Questions and answers on an antibody against a biotin/lipoyl-containing protein

The target is a biotin/lipoyl-containing protein from Brumimicrobium mesophilum, possibly one domain of it: MFNGQTRSTDTKDNAIAVEKVVHQKVDKNNPNEVGAPLHGSLSSILVKEGDKVSKNQGLFVIEVMKMGTTICVNVDGKIKKIYIKEGTVVYNDDLIVEMQTVPTATLF
The binder is an antibody Fv, heavy-chain and light-chain variable domains, and it starts as: VH: QVQLVQSGAEVKKPGSSVKVSCKASGGTHNNYVISWVRQAPGQGLEWMGGIITILETTNYAQKFQGRVTITADESTSTAYMELSSLRSEDTAVYYCARWDTEIEAFDFWGQGTLVTVSS VL: DIQMTQSPSSLSASVGDRVTITCRASQSISNYLNWYQQKPGKAPKLLIYAASSLQSGVPSRFSGSGSGTDFTLTISSLQPEDFATYYCQQSYRLPITFGQGTKVEIK

Predicted structure:
């Protein structure tokens, strides 16, 4: 049983109200956009912009209730852009990764 | 308002299994983080494990690892807990509870399901 | 695992009394501590989260304090509907663990 989770915030460090960052949301009609499936912490990003990726390859990890879950790509393709950095709190449908999908024979 | 409605009471023999359901209704039906917590008669609360229902990611307390299986059916907004190899010590009320990811607490609980294990 | 120890196990009090229940964690859990109320035959109800934050709909006579390992739930003026069992619960790491409970009874 691995528990690598740490929680760094406490009430003293939060004396000044922190304005919530609003992230761009995925377009549900765009299969190239991959976002947060629920509120949690973006604990790891497993790819870089420009990477060639295969179906079911991990893109990033969301941690919820101290449980990490890897979000995987649904199709072969290439990573176009990464919108949110590791360690960021994310909310439902926040856009994290945008892909550029191509037929397998033409992948860069 | 979110409601969690559980299946009815069960009487089981030692060695058998029980599967308890927990249907969520009344709120947004997107993601749910559901735990199962049991309470033996006259005793305190014991966390058994949980699931992120839309991802089917589970974690089980070590005490129940190998005997408990937590699953979910997103299409019906229902989570399930199955406990196998039942013993008399498993006689308890079994609750499902929703974890609110912002406040990190169990903000809604089912009504509880009594499971009685008797020979 | 993080053990949560409540005291007292039970107490008797009269309507109007100030009631204090303590909870101690076996290691620091910062402010990741919740309090629940449970009446006989009913599911637990969330009172306090993050050690001191009052859940919506909970009367202001309930308050929580503490951080690290030592936490307190206070009921400033006990009401007839407050006779129940109270549980603390840590949210710092898995497995989730609860205190053993404190039963508040009518004197």
């Amino acid at each position: 049983m691995f528990n690598g989770q740490t929680r760094s915030t406490d009430t003293k460090d939060n004396a000044i109200a922190v304005e919530k960052v609003v992230h761009q949301k995925v377009d549900k009609n765009n299969p190239n956009e991959v976002g947060a499936p629920l509120h949690g912490s973006l604990s790891s990003i497993l790819v870089k912009e420009g990477d060639k990726v295969s179906k079911n390859q991990g893109l990033f990890v969301i941690e919820v209730m101290k449980m990490g879950t890897t979000i995987c790509v649904n199709v072969d393709g290439k990573i176009k852009k990464i919108y949110i950095k590791e360690g960021t709190v994310v909310y439902n449908d926040d856009l994290i990764v945008e892909m550029q999908t191509v037929p397998t024979a033409t992948l860069f | 308002q979110v409601q969690l409605v559980q299946s009815g009471a069960e009487v089981k023999k030692p060695g058998s299994s029980v599967k308890v359901s927990c249907k969520a209704s009344g709120g947004t039906h997107n993601n749910y983080v559901i735990s199962w917590v049991r309470q033996a008669p006259g005793q305190g609360l014991e966390w058994m494990g949980g699931i992120i229902t839309i991802l089917e990611t589970t974690n089980y307390a070590q005490k129940f690892q190998g005997r408990v299986t937590i699953t979910a059916d997103e299409s019906t907004s229902t989570a399930y807990m199955e406990l196998s190899s039942l013993r008399s010590e498993d006689t308890a009320v079994y609750y499902c509870a929703r974890w609110d990811t912002e406040i990190e607490a169990f903000d809604f609980w089912g009504q509880g399901t009594l499971v009685t294990v008797s020979s | 695992d993080i053990q949560m120890t409540q005291s007292p196990s039970s107490l008797s009090a009269s309507v109007g009394d100030r009631v204090t229940i303590t909870c101690r964690a076996s290691q620091s859990i910062s402010n990741y501590l919740n309090w629940y109320q449970q009446k006989p035959g009913k599911a637990p109800k969330l009172l306090i989260y993050a050690a001191s934050s009052l859940q919506s709909g909970v009367p202001s006579r309930f308050s929580g304090s503490g951080s690290g390992t030592d936490f307190t739930l206070t009921i400033s003026s006990l009401q007839p509907e407050d006779f129940a069992t109270y549980y603390c619960q840590q949210s710092y790491r898995l497995p989730i663990t609860f205190g053993q409970g404190t039963k508040v009874e009518i004197k």

Where does the antibody sit? It covers a patch made of strand residues Val64 and Met67 to Ile71, with loop residues Pro37 to His39, Met65, Lys66, Tyr91 and Asn92. In this protein family the cofactor is normally carried by a lysine between two methionines, which here would be Lys66. In the starting model, heavy-chain Val33, Trp99 and Phe106 and light-chain Ile96 surround Met65. Heavy-chain Ile52, Ile54 and Leu55 cover nonpolar neighbours, while heavy-chain Thr57 and Thr101 hydrogen-bond to Thr69 and His39. Residues are numbered sequentially along each chain.

How far can the answers be trusted? Structures and binding effects alike are computed, not measured, and may be mistaken. Each round modifies the parent sequence, meaning the best design so far.

How do the heavy-chain substitution I52D and the light-chain substitutions S91V and Y92R, made together, alter the interaction between binder and target? The interaction is predicted to be greatly diminished, and the parent sequence stays. Heavy-chain Ile52 lies against Leu38, Val64 and Met67; light-chain Ser91 and Tyr92 only graze Lys66. The variant has no reliable modelled placement. A likely contributor is the negative charge of Asp52 in a nonpolar pocket, though the round cannot separate the three changes.

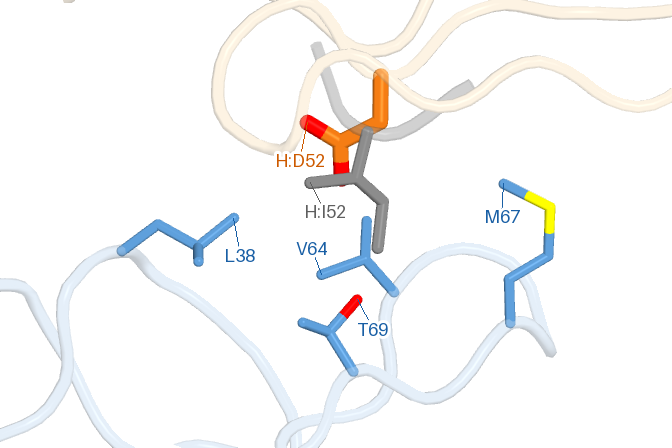
Heavy-chain I52D beside target residues Leu38, Val64, Met67 and Thr69, with the old side chain gray, the new one orange and the target blue. Only one of the repeated predictions is pictured each time, with dashes for its possible hydrogen bonds; some don't hold up in repeat predictions, and the text doesn't count them.

Could heavy-chain F106L with light-chain N31S and I96V cost the binder some of its grip on the target? Yes, the grip is expected to loosen severely, so the parent sequence is kept. Heavy-chain Phe106 and light-chain Ile96 both press on Met65, whereas light-chain Asn31 has no steady contact. Both residues at Met65 become smaller, which may leave it less well covered. No dependable pose exists to confirm this, and no single change can be blamed.

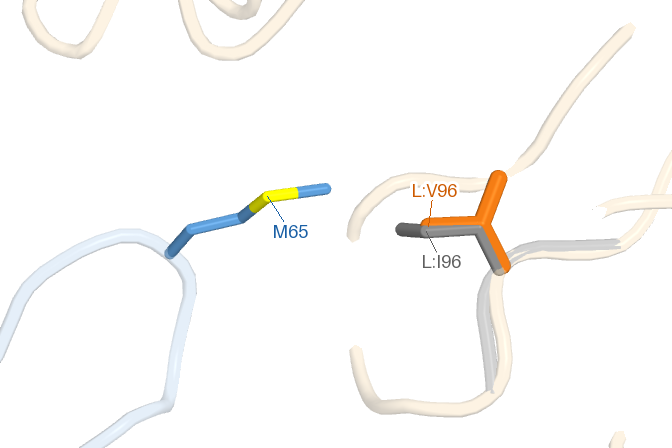
Light-chain I96V near target Met65, with the variant laid onto the earlier design's pose.

Is heavy-chain H29S deleterious to binding of the target? No, it is predicted to be neutral, and the parent sequence is retained. His29, in the first heavy-chain loop, has no steady contact with the target, and neither does Ser29. With nothing at the interface to lose or gain, the flat result is unsurprising.

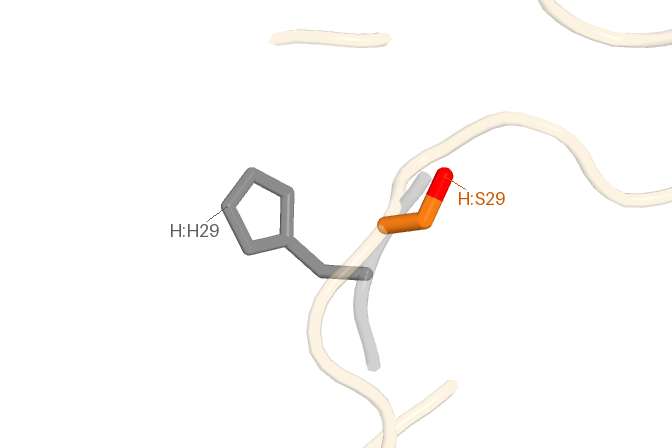
Heavy-chain H29S, with no target residue close enough to be drawn.

How does the heavy-chain substitution W99N alter the interaction? It is predicted to be greatly diminished, and the parent sequence stands. Trp99, in the third heavy-chain loop, lays a broad aromatic side chain on Met65. Asn99 is smaller and polar, so it probably cannot replace that nonpolar cover; the model finds no trustworthy placement for the variant. Because this substitution is made alone, the loss can be assigned to it.

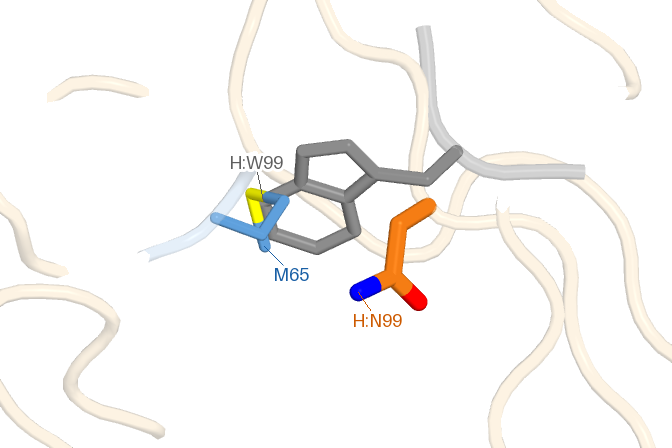
Heavy-chain W99N beside target Met65.

Could heavy-chain G50K and E104R, together with light-chain Y32F, weaken the grip? Yes, the modelled grip loosens severely, and the parent sequence carries on. Heavy-chain Gly50 brushes Met67, Glu104 brushes Lys66, and the side chain of light-chain Tyr32 hydrogen-bonds to the backbone of Thr9. One plausible problem is Arg104, which would set a positive charge near the positive Lys66. The variant's pose is uncertain, and the three effects remain entangled.

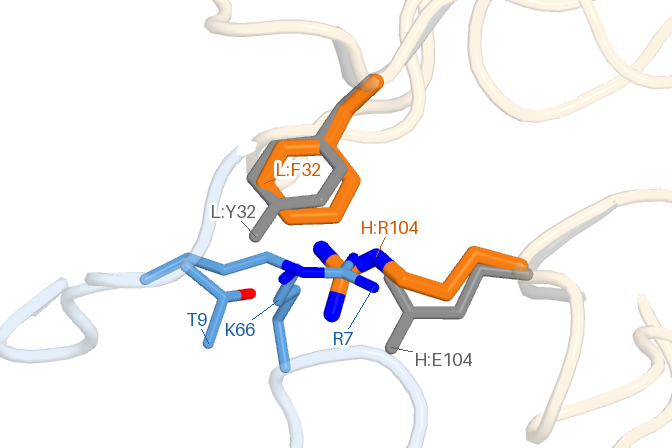
Light-chain Y32F and heavy-chain E104R near target Arg7, Thr9 and Lys66, with the variant laid onto the earlier design's pose.

Are the heavy-chain substitutions N30G, I52Y and N59F deleterious in combination? Yes, they are predicted to be plainly deleterious, and the parent sequence is unchanged. Asn30 makes no steady contact, Ile52 fills the space by Leu38, Val64 and Met67, and Asn59 lies on Met67. Tyr52 and Phe59 are both larger than the residues they replace, so crowding is possible. The modelled placement is too unsure to show it, and the round does not isolate a culprit.

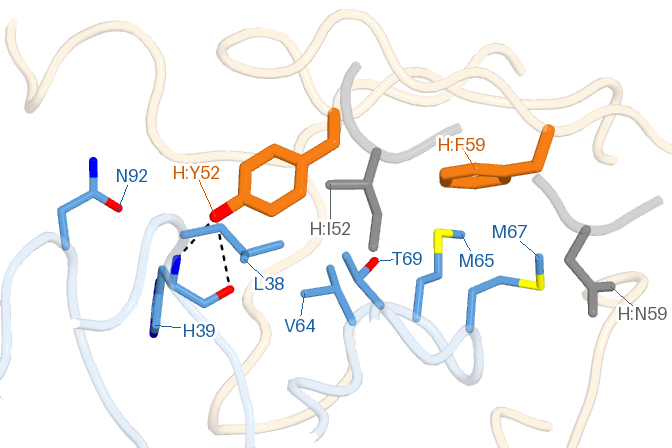
Heavy-chain I52Y and N59F near target Leu38, His39, Val64, Met65, Met67, Thr69 and Asn92.

How does heavy-chain D100N alter the interaction? The prediction leaves it essentially unaltered, and the parent sequence remains. Asp100 has no steady target contact, and Asn100 has none either. Removing its negative charge seems to matter little here, probably because the side chain does not engage the target.

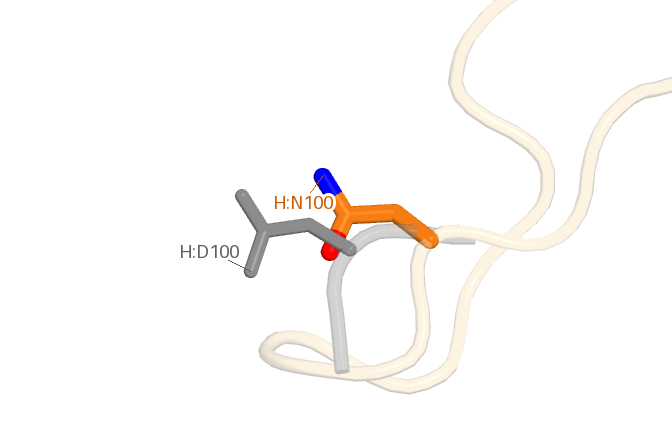
Heavy-chain D100N, with no target residue close enough to be drawn.

Could heavy-chain W99D with light-chain Y32K and Y92N cost the binder its hold? Yes, the computed hold weakens severely, and the parent sequence stays in place. The round replaces heavy-chain Trp99 on Met65, light-chain Tyr32 with its bond to the Thr9 backbone, and light-chain Tyr92 at the edge of Lys66. Asp99 is small and charged, so, like Asn99 before it, it probably cannot cover Met65. The contributions of the two light-chain changes are hidden, and the pose is not reliable.

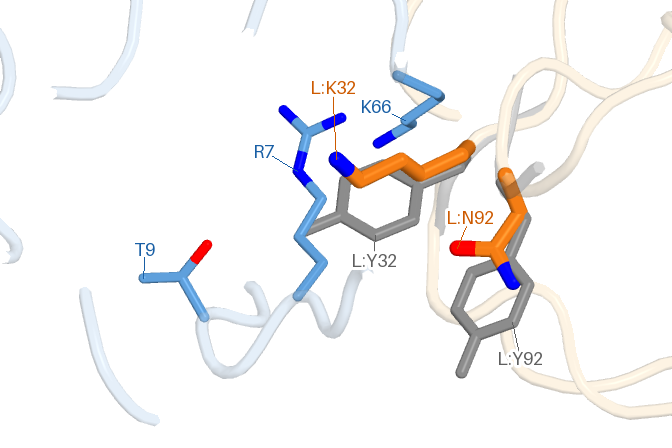
Light-chain Y32K and Y92N near target Arg7, Thr9 and Lys66, with the variant laid onto the earlier design's pose.

Are heavy-chain L55F, T101G and E104Y deleterious when made together? Yes, strongly so by prediction, and the parent sequence is kept. Leu55 packs against Pro37, Thr69 and Ile71, Thr101 both hydrogen-bonds to and packs against His39, and Glu104 skims Lys66. Gly101 has no side chain with which to keep the Thr101 contacts, a likely part of the loss. The other two may contribute as well, and no firm pose settles the matter.

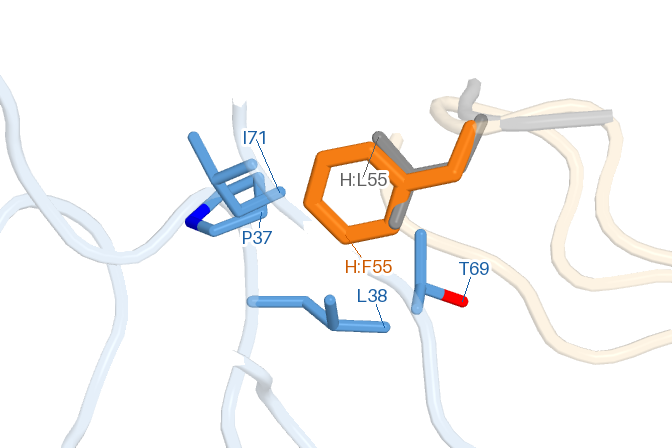
Heavy-chain L55F near target Pro37, Leu38, Thr69 and Ile71, with the variant laid onto the earlier design's pose.

How does light-chain Y92N, made alone, alter the interaction? It is predicted to be greatly enhanced, and the Asn92 design becomes the parent sequence. Tyr92 only skims Lys66, and so does Asn92, so the direct contact does not explain the gain. The whole pose shifts, however. Perhaps the smaller side chain permits a better fit elsewhere.

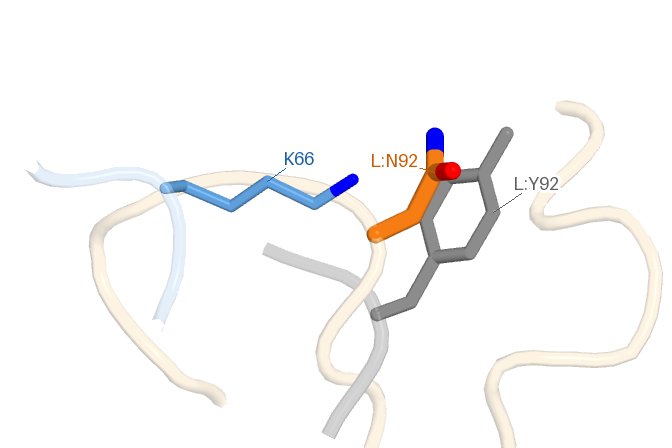
Light-chain Y92N beside target Lys66.

Could heavy-chain S35Q and T101P with light-chain N92F loosen the grip? Yes, severely according to the prediction, and the parent sequence with Asn92 is retained. Heavy-chain Ser35 lightly touches Met65, and light-chain Asn92 lightly touches Lys66. Heavy-chain Thr101 now bonds to His39 through both its backbone and its side chain. Proline lacks the hydroxyl group of threonine, so the side-chain bond is probably lost. The three changes are not separated, and the variant has no secure placement.

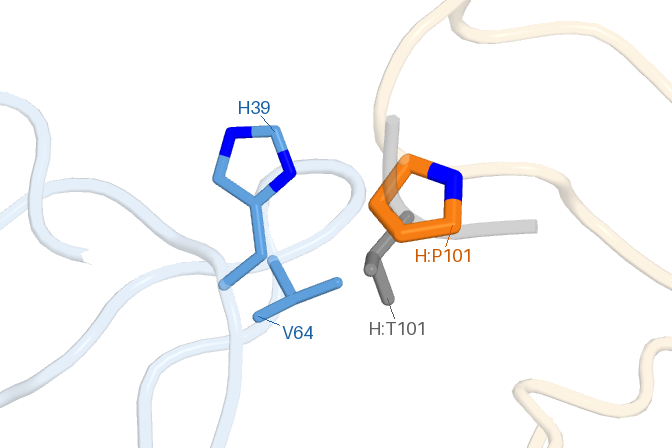
Heavy-chain T101P beside target His39 and Val64.

Are heavy-chain T58N and E102R with light-chain S91F deleterious? Yes, strongly so by prediction, and the parent sequence holds. Yet Arg102 still packs against His39 as Glu102 does, and light-chain Phe91 still grazes Lys66 as Ser91 does. Heavy-chain Asn58 loses only a light touch on Met67, while heavy-chain Val33 and Thr57 gain packing on Val64 and Thr69. The contacts therefore do not explain the drop.

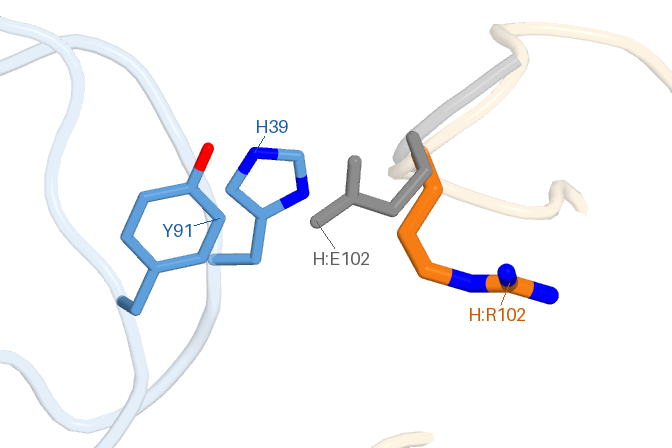
Heavy-chain E102R near target His39 and Tyr91.

How do heavy-chain Y32Q and D100N with light-chain Y32E alter the interaction? It is predicted to be clearly enhanced, and all three join the parent sequence. Heavy-chain Tyr32 gives up its packing on Leu38, and Gln32 makes no steady contact; residue 100 has none before or after. Light-chain Tyr32, which had only grazed Lys66, becomes Glu32 and forms a salt bridge with it. That pairing of opposite charges is the likeliest source of the gain, though it is not tested alone.

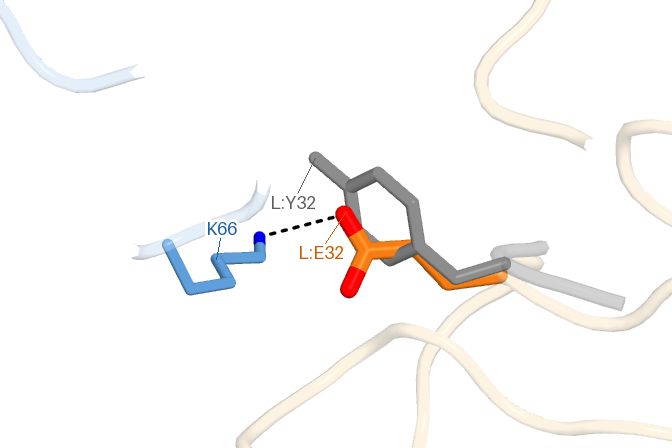
Light-chain Y32E beside target Lys66.

Could heavy-chain N31H, S35D and L55F cost the binder some grip? Yes, a severe loosening is predicted, and the parent sequence is left as it was. His31 trades packing on Leu38 for light touches on Pro37, Leu38 and Asn92. Phe55 actually packs more widely than Leu55, adding Leu38 and Ile71, and Thr101 gains Val64 while Ile52 loses it. Asp35 now presses on Met65, where a charge beside a nonpolar side chain may be costly. The shared result leaves that unproven.

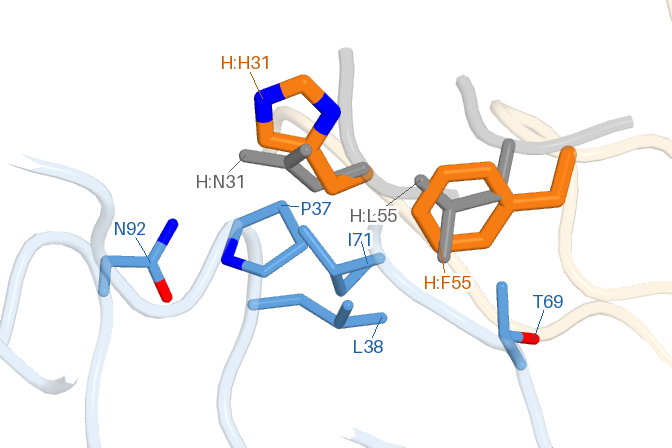
Heavy-chain L55F and N31H near target Pro37, Leu38, Thr69, Ile71 and Asn92.

Are heavy-chain N31A, L55N and E102W deleterious as a set? No, they are predicted to be clearly advantageous, and all three enter the parent sequence. Ala31 drops the packing on Leu38, but Asn55 replaces the packing of Leu55 with side-chain hydrogen bonds to Thr69 and the backbone of Thr70. Trp102 packs on both His39 and Tyr91, where Glu102 reached only His39. Elsewhere, the Gln32 side chain now bonds to the Pro37 backbone, Ile54 packs on Pro37, and Ile52 exchanges Val64 for Thr69. The new polar and aromatic contacts plausibly outweigh the losses, but no one substitution earns the credit.

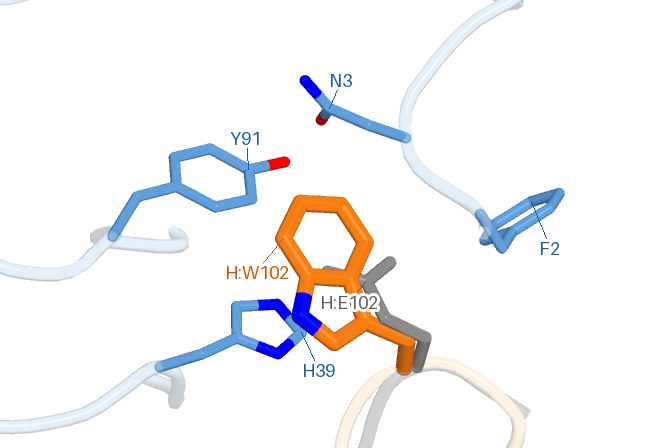
Heavy-chain E102W near target Phe2, Asn3, His39 and Tyr91.

How does heavy-chain H29E alter the interaction? It is predicted to stay about the same, and the parent sequence is not replaced. His29 only skims Asn92, and Glu29 has no steady contact. Such a slight touch probably contributes little.

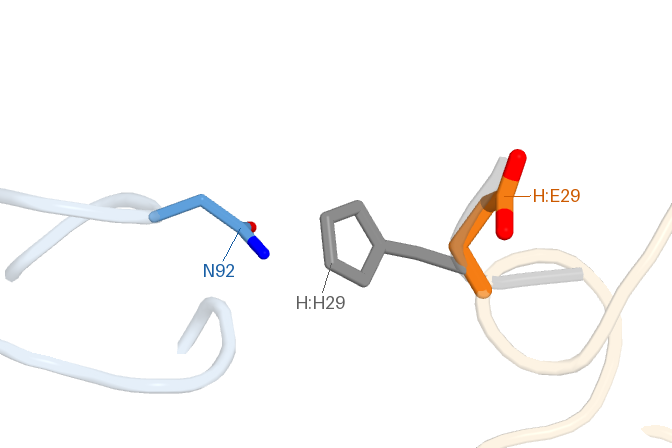
Heavy-chain H29E beside target Asn92.

Which design is best overall? It is the parent sequence that carries heavy-chain N31A, Y32Q, L55N, D100N and E102W with light-chain Y32E and Y92N, predicted to bind far better than the start: VH: QVQLVQSGAEVKKPGSSVKVSCKASGGTHNAQVISWVRQAPGQGLEWMGGIITINETTNYAQKFQGRVTITADESTSTAYMELSSLRSEDTAVYYCARWNTWIEAFDFWGQGTLVTVSS VL: DIQMTQSPSSLSASVGDRVTITCRASQSISNELNWYQQKPGKAPKLLIYAASSLQSGVPSRFSGSGSGTDFTLTISSLQPEDFATYYCQQSNRLPITFGQGTKVEIK

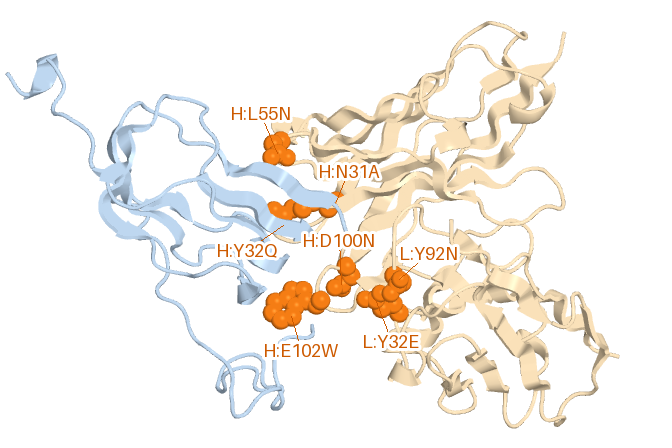
The whole final complex, with the target pale blue, the binder pale orange and the side chains that differ from the start shown as orange spheres.

What does this target want from a binder? The predictions favor nonpolar cover over Met65, from heavy-chain Val33, Trp99 and Phe106 and light-chain Ile96. Trp99 has the clearest support, since replacing it with asparagine alone is enough for a large predicted loss. Heavy-chain Ile52 suits its nonpolar surroundings; aspartate and tyrosine there both appear in losing sets.

Where does polarity help? Around Thr69 and Thr70, heavy-chain Thr57 and Asn55 supply hydrogen bonds, and phenylalanine at 55 appears only in losing sets. Heavy-chain Thr101 holds His39, and glycine and proline there also fall in losing sets. An aromatic residue at heavy-chain 102 can span His39 and Tyr91. Near Lys66, a negative light-chain residue 32 looks favorable, while a small asparagine at light-chain 92 is supported on its own.

What is best avoided? The predictions advise against polar replacements for Trp99 and, more tentatively, against added positive charge near Lys66 or a charge pressed on Met65. Heavy-chain positions 29 and 100 tolerate the single changes tried, so they offer little leverage. Where substitutions came together, these lessons remain provisional.